User: I'm studying a binder for a target surface that mixes several chemistries: acidic side chains, greasy patches, and a stretch of exposed backbone that wants hydrogen-bond partners. One short helical protein has to satisfy all of them. The target is the Microcin J25-processing protein McjB C-terminal domain-containing protein, from Alphaproteobacteria.
Target sequence: MMGEAKKRKAQAAAWRSTLSVDEQKVANVAQRLWSIFPAQGACYRTSLFLKYHLSKAHGIDGQAVVGFVNDGTDDLYSSHAWFEFNGSKTDLGLSRPLHPDLQKAGPLLIQGHVVRSGWPWSYHATRPPAGLAAVRNMLAHPETAAHMEAMEELHLTMKATARSDDLIRAYLDNAPDSLTYDVVAQQVG
Starting binder, 65 residues: DRREKFLKLLTSLRKTTKNPSVKKELRFFAYMLEQLADSNNSSLLEEFLDSSSDPIFDFLIKYFD

Backbone model:
Amino acid sequence: MMGEAKKRKAQAAAWRSTLSVDEQKVANVAQRLWSIFPAQGACYRTSLFLKYHLSKAHGIDGQAVVGFVNDGTDDLYSSHAWFEFNGSKTDLGLSRPLHPDLQKAGPLLIQGHVVRSGWPWSYHATRPPAGLAAVRNMLAHPETAAHMEAMEELHLTMKATARSDDLIRAYLDNAPDSLTYDVVAQQVG
Amino acid sequence: DRREKFLKLLTSLRKTTKNPSVKKELRFFAYMLEQLADSNNSSLLEEFLDSSSDPIFDFLIKYFD
């Protein structure tokens, strides 16, 4: 027990020393956002914030990727978003699920590094065949079809949003608790 | 509110069911609620809650058990 916090701090410092200057800026912004932004289940909002803010305030052009995650226990591939820069993922959303009793918390990922451990969710750009079959099954049943259609439409909307700075800004400004882009950006730096 | 009642219903069903398909569907509904809240789409969230009241609980038991 004694020394575990020092060991983790040393490992984090060693990891950070391997990052380029721009990657260190990404890690600093992401760590700060995770520390001050209290929202749970906020994969779109945090990923879109990172894409927009790093570009506008720091000149760092990464991508908000809207894809899918799976926990390895079934064929449900849930729409999910994360940030990518120089081939490394930053995901602040899976580590803070809205309802941890219903959805396992994943790791806190910053530039490919596991900052906090969690359930080993897999990341996918597209649904594999089993995931597509699960979607078709839900669309074939009247009780779930409308819900599945709504989630597919949301996924496509978020993909389109992630590709447009104007749409990202509008999304970030339509925020719960008035945590608009300018408010959050001021605190993140 | 309606969200809290719905989540209590989902949690209760998760604790009582041994059917993997019901557990998966419960994860789907939790994920839907999460993503709708994240997008701050209050009208779609309310529509989801209206369609997922007591009838959706009965549907989950019947459909997957």

Advisor: One caution first: every structure and outcome here comes from a prediction model, and no experiment has checked any of it. In the starting model, the binder's second helix does most of the touching. Its K24 and R27 face the target's acidic D71, D74 and D75, F28 and M32 sit among target residues such as M148 and M151, and D38 reaches the target's backbone around C43. The starting binder is our first working design.

User: I'm thinking about D to L at position 38 of the binder. Worth it?

Advisor: Probably not; binding is predicted to fall. D38 sits near the end of helix 2, where its side chain hydrogen-bonds to the backbone of the target's C43, Y44 and R45, and to Y171. Leucine's side chain can't form hydrogen bonds, which likely explains the loss. The model gives no reliable placement for L38, so its new contacts are unknown. The working design stays as it was.

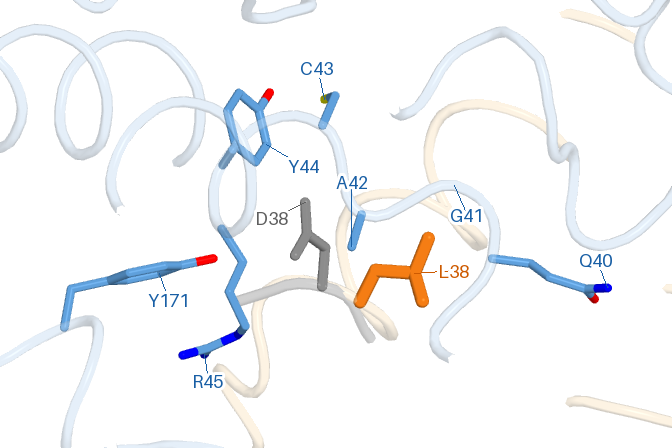
Close-up of D to L at position 38, with the old side chain gray, the new one orange, and target residues Q40, G41, A42, C43, Y44, R45 and Y171 blue. Dashes in these pictures mark polar contacts in a single prediction; the description keeps to bonds found in a majority of the models.

User: Rate Y to S at position 63: helps, hurts, or neutral?

Advisor: Neutral, by prediction. Y63 is on helix 4 and has no lasting contact with the target in this model, and neither does S63. Trading a large aromatic ring for a small polar group therefore changes little at the interface. Elsewhere, the binder's E34 loses its hydrogen bond to the target's Q103, without a visible effect on the outcome. The swap isn't carried forward.

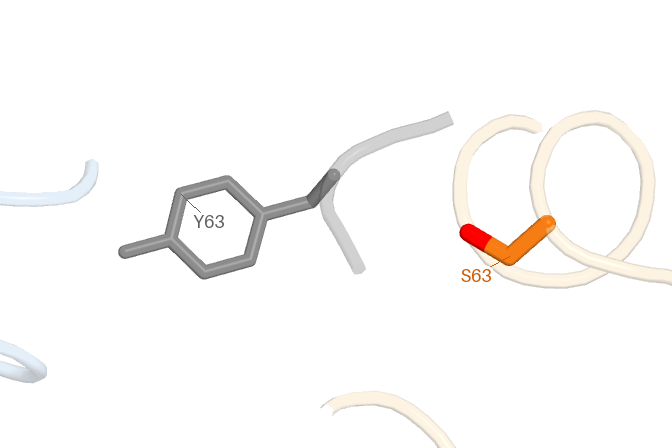
Close-up of Y to S at position 63, with the old binder laid onto the new pose and no target residue close enough to be drawn.

User: True or false: relative to the working design, D to I at position 38 would favor binding to the target.

Advisor: False; it is predicted to disfavor binding. The same hydrogen bonds from D38 to the target's backbone and Y171 are at stake, and isoleucine, like leucine, has only hydrocarbon to offer them. That is the likely reason, though again the new side chain has no dependable pose. D38 stays.

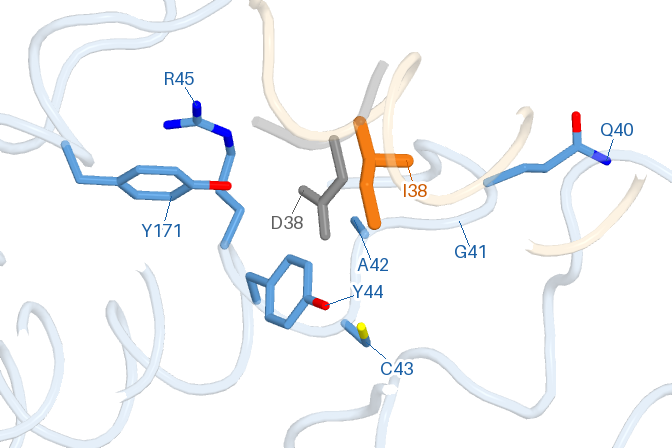
Close-up of D to I at position 38, with target residues Q40, G41, A42, C43, Y44, R45 and Y171.

User: I'm planning to introduce two swaps together: F to L at position 29 and F to P at position 48. What happens to binding?

Advisor: Binding is predicted to decrease. F29 on helix 2 and F48 on helix 3 both rest against the target's H147, so the pair removes two aromatic rings from one histidine. That may be the cost, but the trial can't say which swap matters more, and neither new side chain is placed reliably. Both phenylalanines stay.

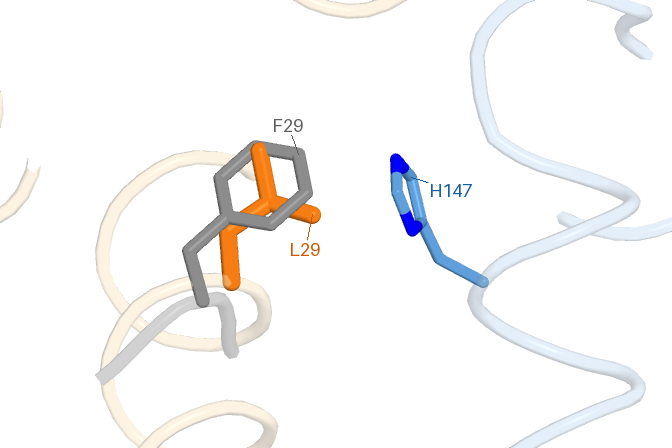
Close-up of F to L at position 29, with target residue H147.

User: Is binding better after A to W at position 30, or not?

Advisor: Not. It's predicted to be worse. A30 is a small residue on helix 2, lying against the target's L102. Tryptophan is far bulkier, and probably too big for the space available, though the model offers no trustworthy pose to confirm that. The working design keeps A30.

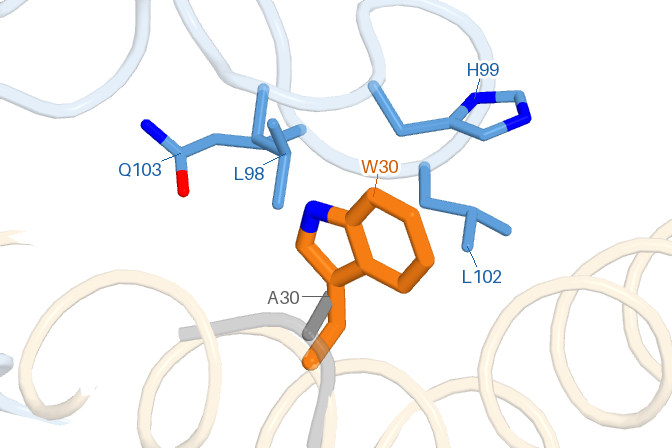
Close-up of A to W at position 30, with target residues L98, H99, L102 and Q103.

User: Does the binder with F to E at position 48 hold on to the target more tightly?

Advisor: Seemingly not; its grip is predicted to loosen. This trial changes position 48 alone. F48 lays an aromatic ring against the target's H147, and glutamate replaces it with a charged, non-aromatic chain. Losing that ring is the likely problem, but E48's own contacts can't be read with confidence. F48 stays.

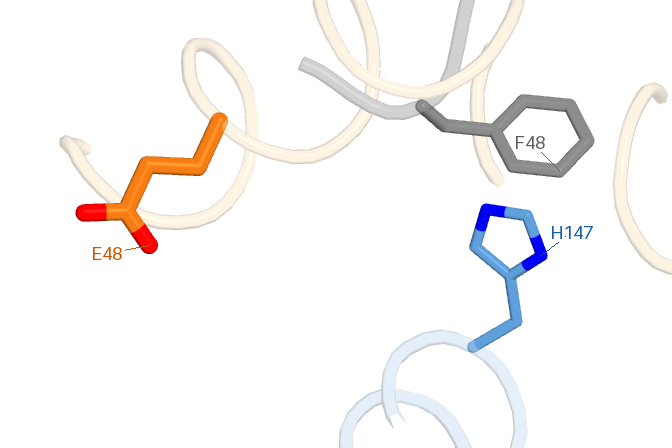
Close-up of F to E at position 48, with the variant laid onto the earlier design's pose and target residue H147 drawn.

User: I'm thinking about E to Q at position 34. Worth it?

Advisor: Probably, yes. A gain in binding is predicted. E34 on helix 2 touches the target's G41 and L98, and hydrogen-bonds to Q103 and the backbone of L98. Q34 keeps every one of those contacts while shedding the negative charge. An uncharged side chain may be easier to bury here, but the contacts alone don't settle it. Nearby, the binder's Y31 gains a hydrogen bond to the target's H80. Q34 joins the working design.

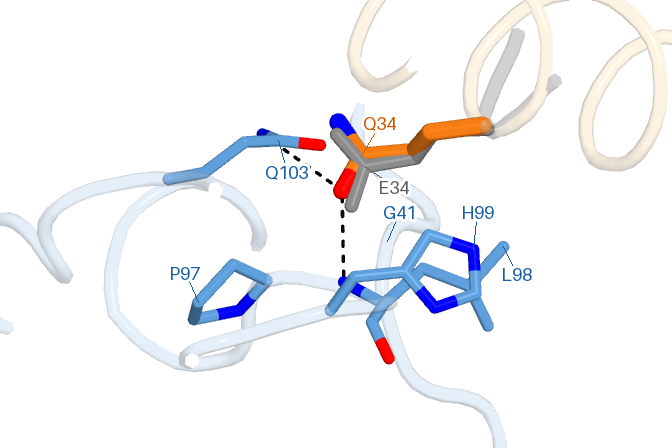
Close-up of E to Q at position 34, with target residues G41, P97, L98, H99 and Q103.

User: Rate D to S at position 38, now that Q34 is in place: helps, hurts, or neutral?

Advisor: Hurts, by prediction. Serine can still hydrogen-bond, and S38 does reach the backbone of the target's G41. But it loses D38's side-chain bonds to the backbone of C43 and Y44, and to Y171. The shorter, uncharged side chain seems a poorer match in this setting. D38 remains.

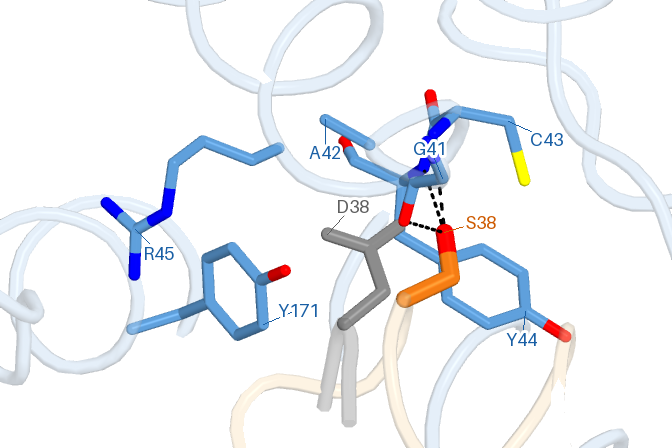
Close-up of D to S at position 38, with target residues G41, A42, C43, Y44, R45 and Y171.

User: True or false: relative to the working design, Y to L at position 31 would favor binding.

Advisor: False; it is predicted to disfavor binding. Y31, in the middle of helix 2, hydrogen-bonds to the target's H80 and the backbone of S79, and also lies against V69, S78, Q103 and W121. L31 still touches S78 and Q103 and adds L76, but it has no polar group, so both hydrogen bonds go. That loss probably outweighs the new greasy contact. Y31 stays.

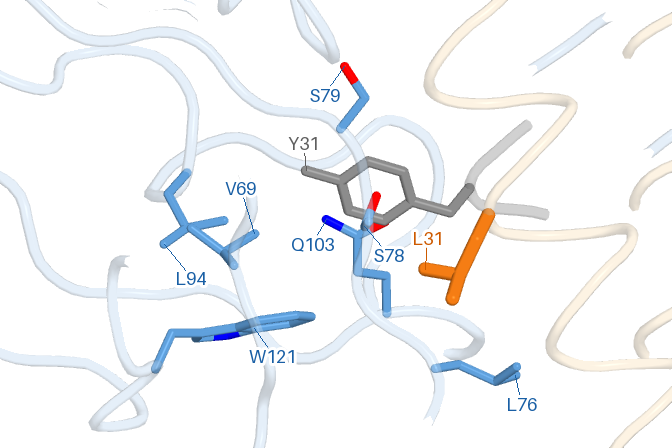
Close-up of Y to L at position 31, with target residues V69, L76, S78, S79, L94, Q103 and W121.

User: I'm planning to introduce F to L at position 28 along with Y to W at position 31. What happens to binding?

Advisor: Binding is predicted to stay put. W31 keeps the hydrogen bond to the backbone of the target's S79 but loses the one to H80. L28 keeps M138 and gains L76, while giving up H147, M148 and M151. The binder's M32 and L36 pick up M148 and M151, which may offset part of the loss. The two swaps can't be judged separately, and neither is carried forward.

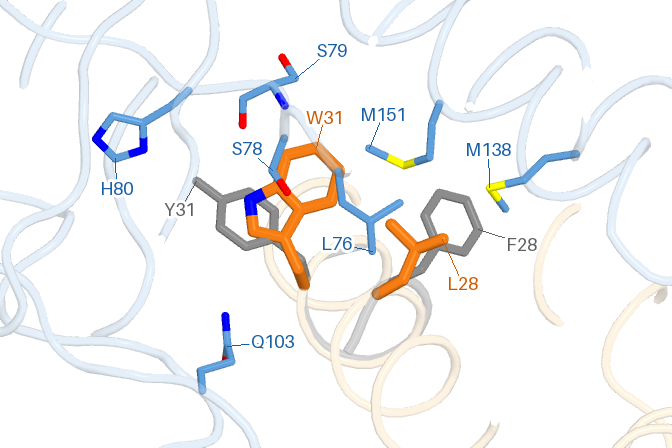
Close-up of Y to W at position 31 and F to L at position 28, with target residues L76, S78, S79, H80, Q103, M138 and M151.

User: Is binding better after R to Y at position 14, or not?

Advisor: Better, yes, by prediction. Position 14 is on helix 1, and both R14 and Y14 lie against the target's L102. An uncharged aromatic ring probably suits leucine better than a charged chain does. Around it, the binder's T11 gains contact with D101 while L10 lets go of L102. Y14 joins Q34 in the working design.

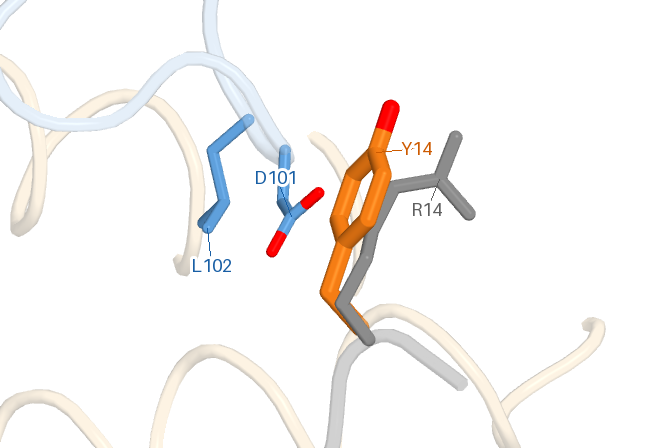
Close-up of R to Y at position 14, with target residues D101 and L102.

User: Does the binder with D to R at position 38 hold on to the target more tightly?

Advisor: Seemingly not; its grip is predicted to loosen by a large margin. R38 still touches the target's G41, C43 and Y44, but its side chain makes none of D38's hydrogen bonds to the backbone of C43 and Y44. Reversing the charge and adding length probably suits this spot badly. The working design keeps D38.

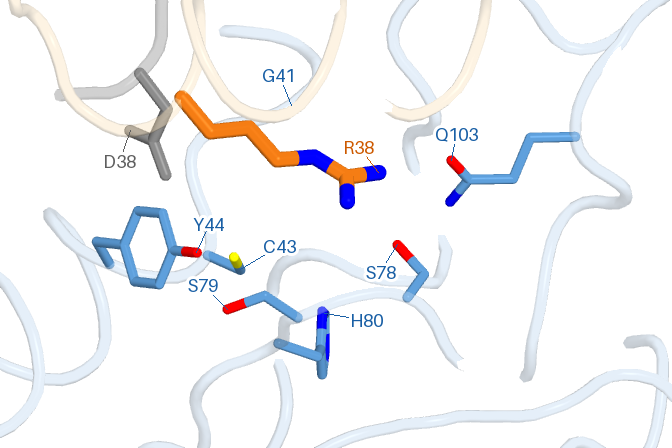
Close-up of D to R at position 38, with target residues G41, C43, Y44, S78, S79, H80 and Q103.

User: I'm thinking about L to T at position 7 together with D to W at position 38. Worth it?

Advisor: Not for binding; no change is expected. T7, on helix 1, still touches the target's H99, as L7 did. W38 finds a different set of partners: F37, A39, A42 and P176, plus a hydrogen bond to the backbone of Q40. Those contacts may make up for the ones D38 gave, but with two swaps made at once, that stays a guess. Neither is kept.

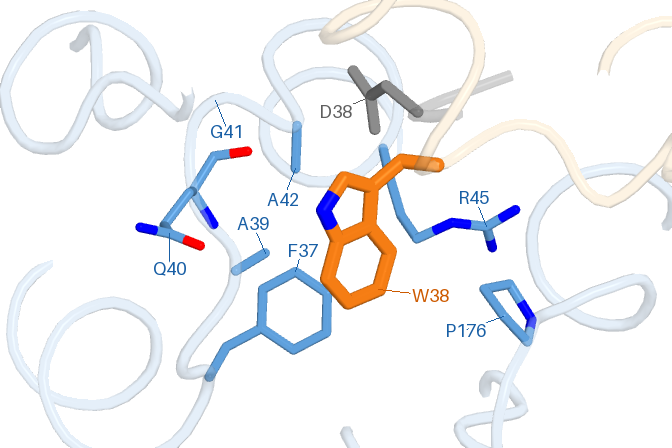
Close-up of D to W at position 38, with target residues F37, A39, Q40, G41, A42, R45 and P176.

User: Rate Y to R at position 31 with Y to F at position 63: helps, hurts, or neutral?

Advisor: Neutral, by prediction. R31 forms a salt bridge with the target's D71, hydrogen-bonds to S78 and still touches W121. But the binder's R27 loses its own salt bridge with D71, so the charge pairing may simply change hands. F63, like Y63 before it, has no lasting target contact. The pair isn't carried forward.

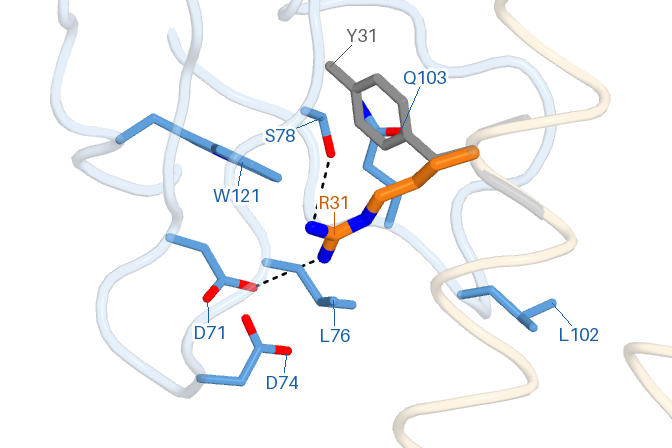
Close-up of Y to R at position 31, with target residues D71, D74, L76, S78, L102, Q103 and W121.

User: True or false: relative to the working design, A to V at position 37 plus D to S at position 38 would favor binding.

Advisor: True, by prediction. V37 reaches the target's L98, which A37 didn't touch, a sensible match of greasy with greasy. S38 now hydrogen-bonds to the backbone of G41, C43 and Y44, more than it managed in its earlier trial. That trial, with S38 alone, came out worse, so V37 may matter; but Y14 has been added since, and V37 was never tried by itself. Both swaps join the working design.

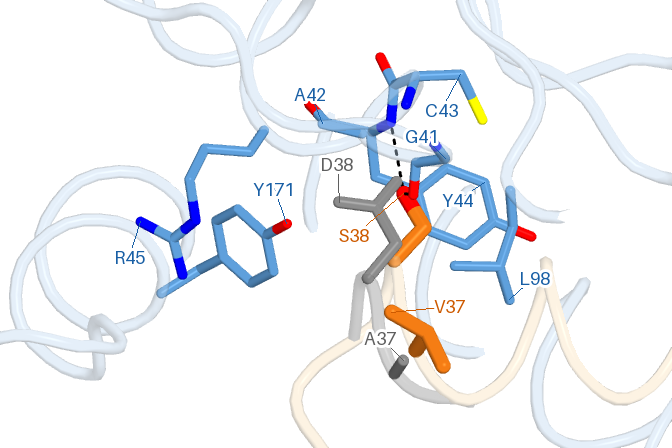
Close-up of D to S at position 38 and A to V at position 37, with target residues G41, A42, C43, Y44, R45, L98 and Y171.

User: I'm planning to introduce M to G at position 32. What happens to binding?

Advisor: Binding is predicted to decrease. M32 on helix 2 nestles against the target's M138, M148 and M151. Glycine has no side chain to fill that greasy pocket, and only faint contact with H147 and M151 remains. That lost contact is the likely cause. M32 stays.

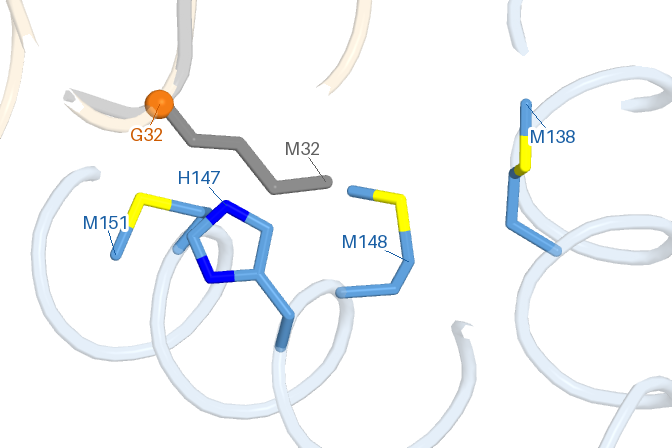
Close-up of M to G at position 32, with target residues M138, H147, M148 and M151.

User: Which design is the overall best, then?

Advisor: The one carrying Q34, Y14, V37 and S38. It is predicted to bind far better than the starting binder, and its modelled interface is confident.
Final binder: DRREKFLKLLTSLYKTTKNPSVKKELRFFAYMLQQLVSSNNSSLLEEFLDSSSDPIFDFLIKYFD

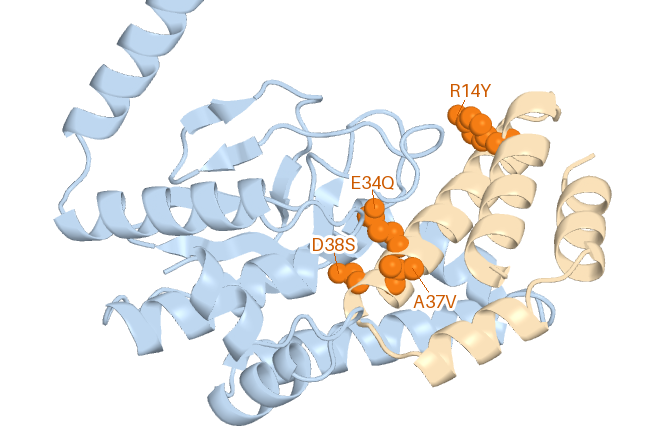
The whole final complex, target pale blue and binder pale orange, with the side chains that differ from the start shown as orange spheres.

User: So what does this target want from a binder?

Advisor: The predictions favor a helix 2 that carries most of the interface, with a different chemistry at each spot.

Position 38 needs a side chain that can hydrogen-bond to the target's backbone around G41 to Y44. D works, and S works alongside V37. Avoid L, I and especially R; W broke even, but only in a pair.

Position 31 favors a side chain with a polar group. Y serves well, W and R held level in paired trials, and L fell short.

Position 32 wants a greasy side chain such as M among the target's methionines, not G. Position 30 should stay small, since W hurts. Position 34 favors neutral Q over E, and position 14 favors Y over R against L102. V at 37 looks useful beside L98, though it was tried only with S38.

Keep F at 48 against H147, since E hurts. F at 29 touches the same histidine, but its only trial was shared.

In the final model, K24 and R27 pair with the acidic D71, D74 and D75, and K15 with D101. Keeping those positive charges makes sense, though no trial tested them. Position 63 looks tolerant, so it is a poor place to seek large gains.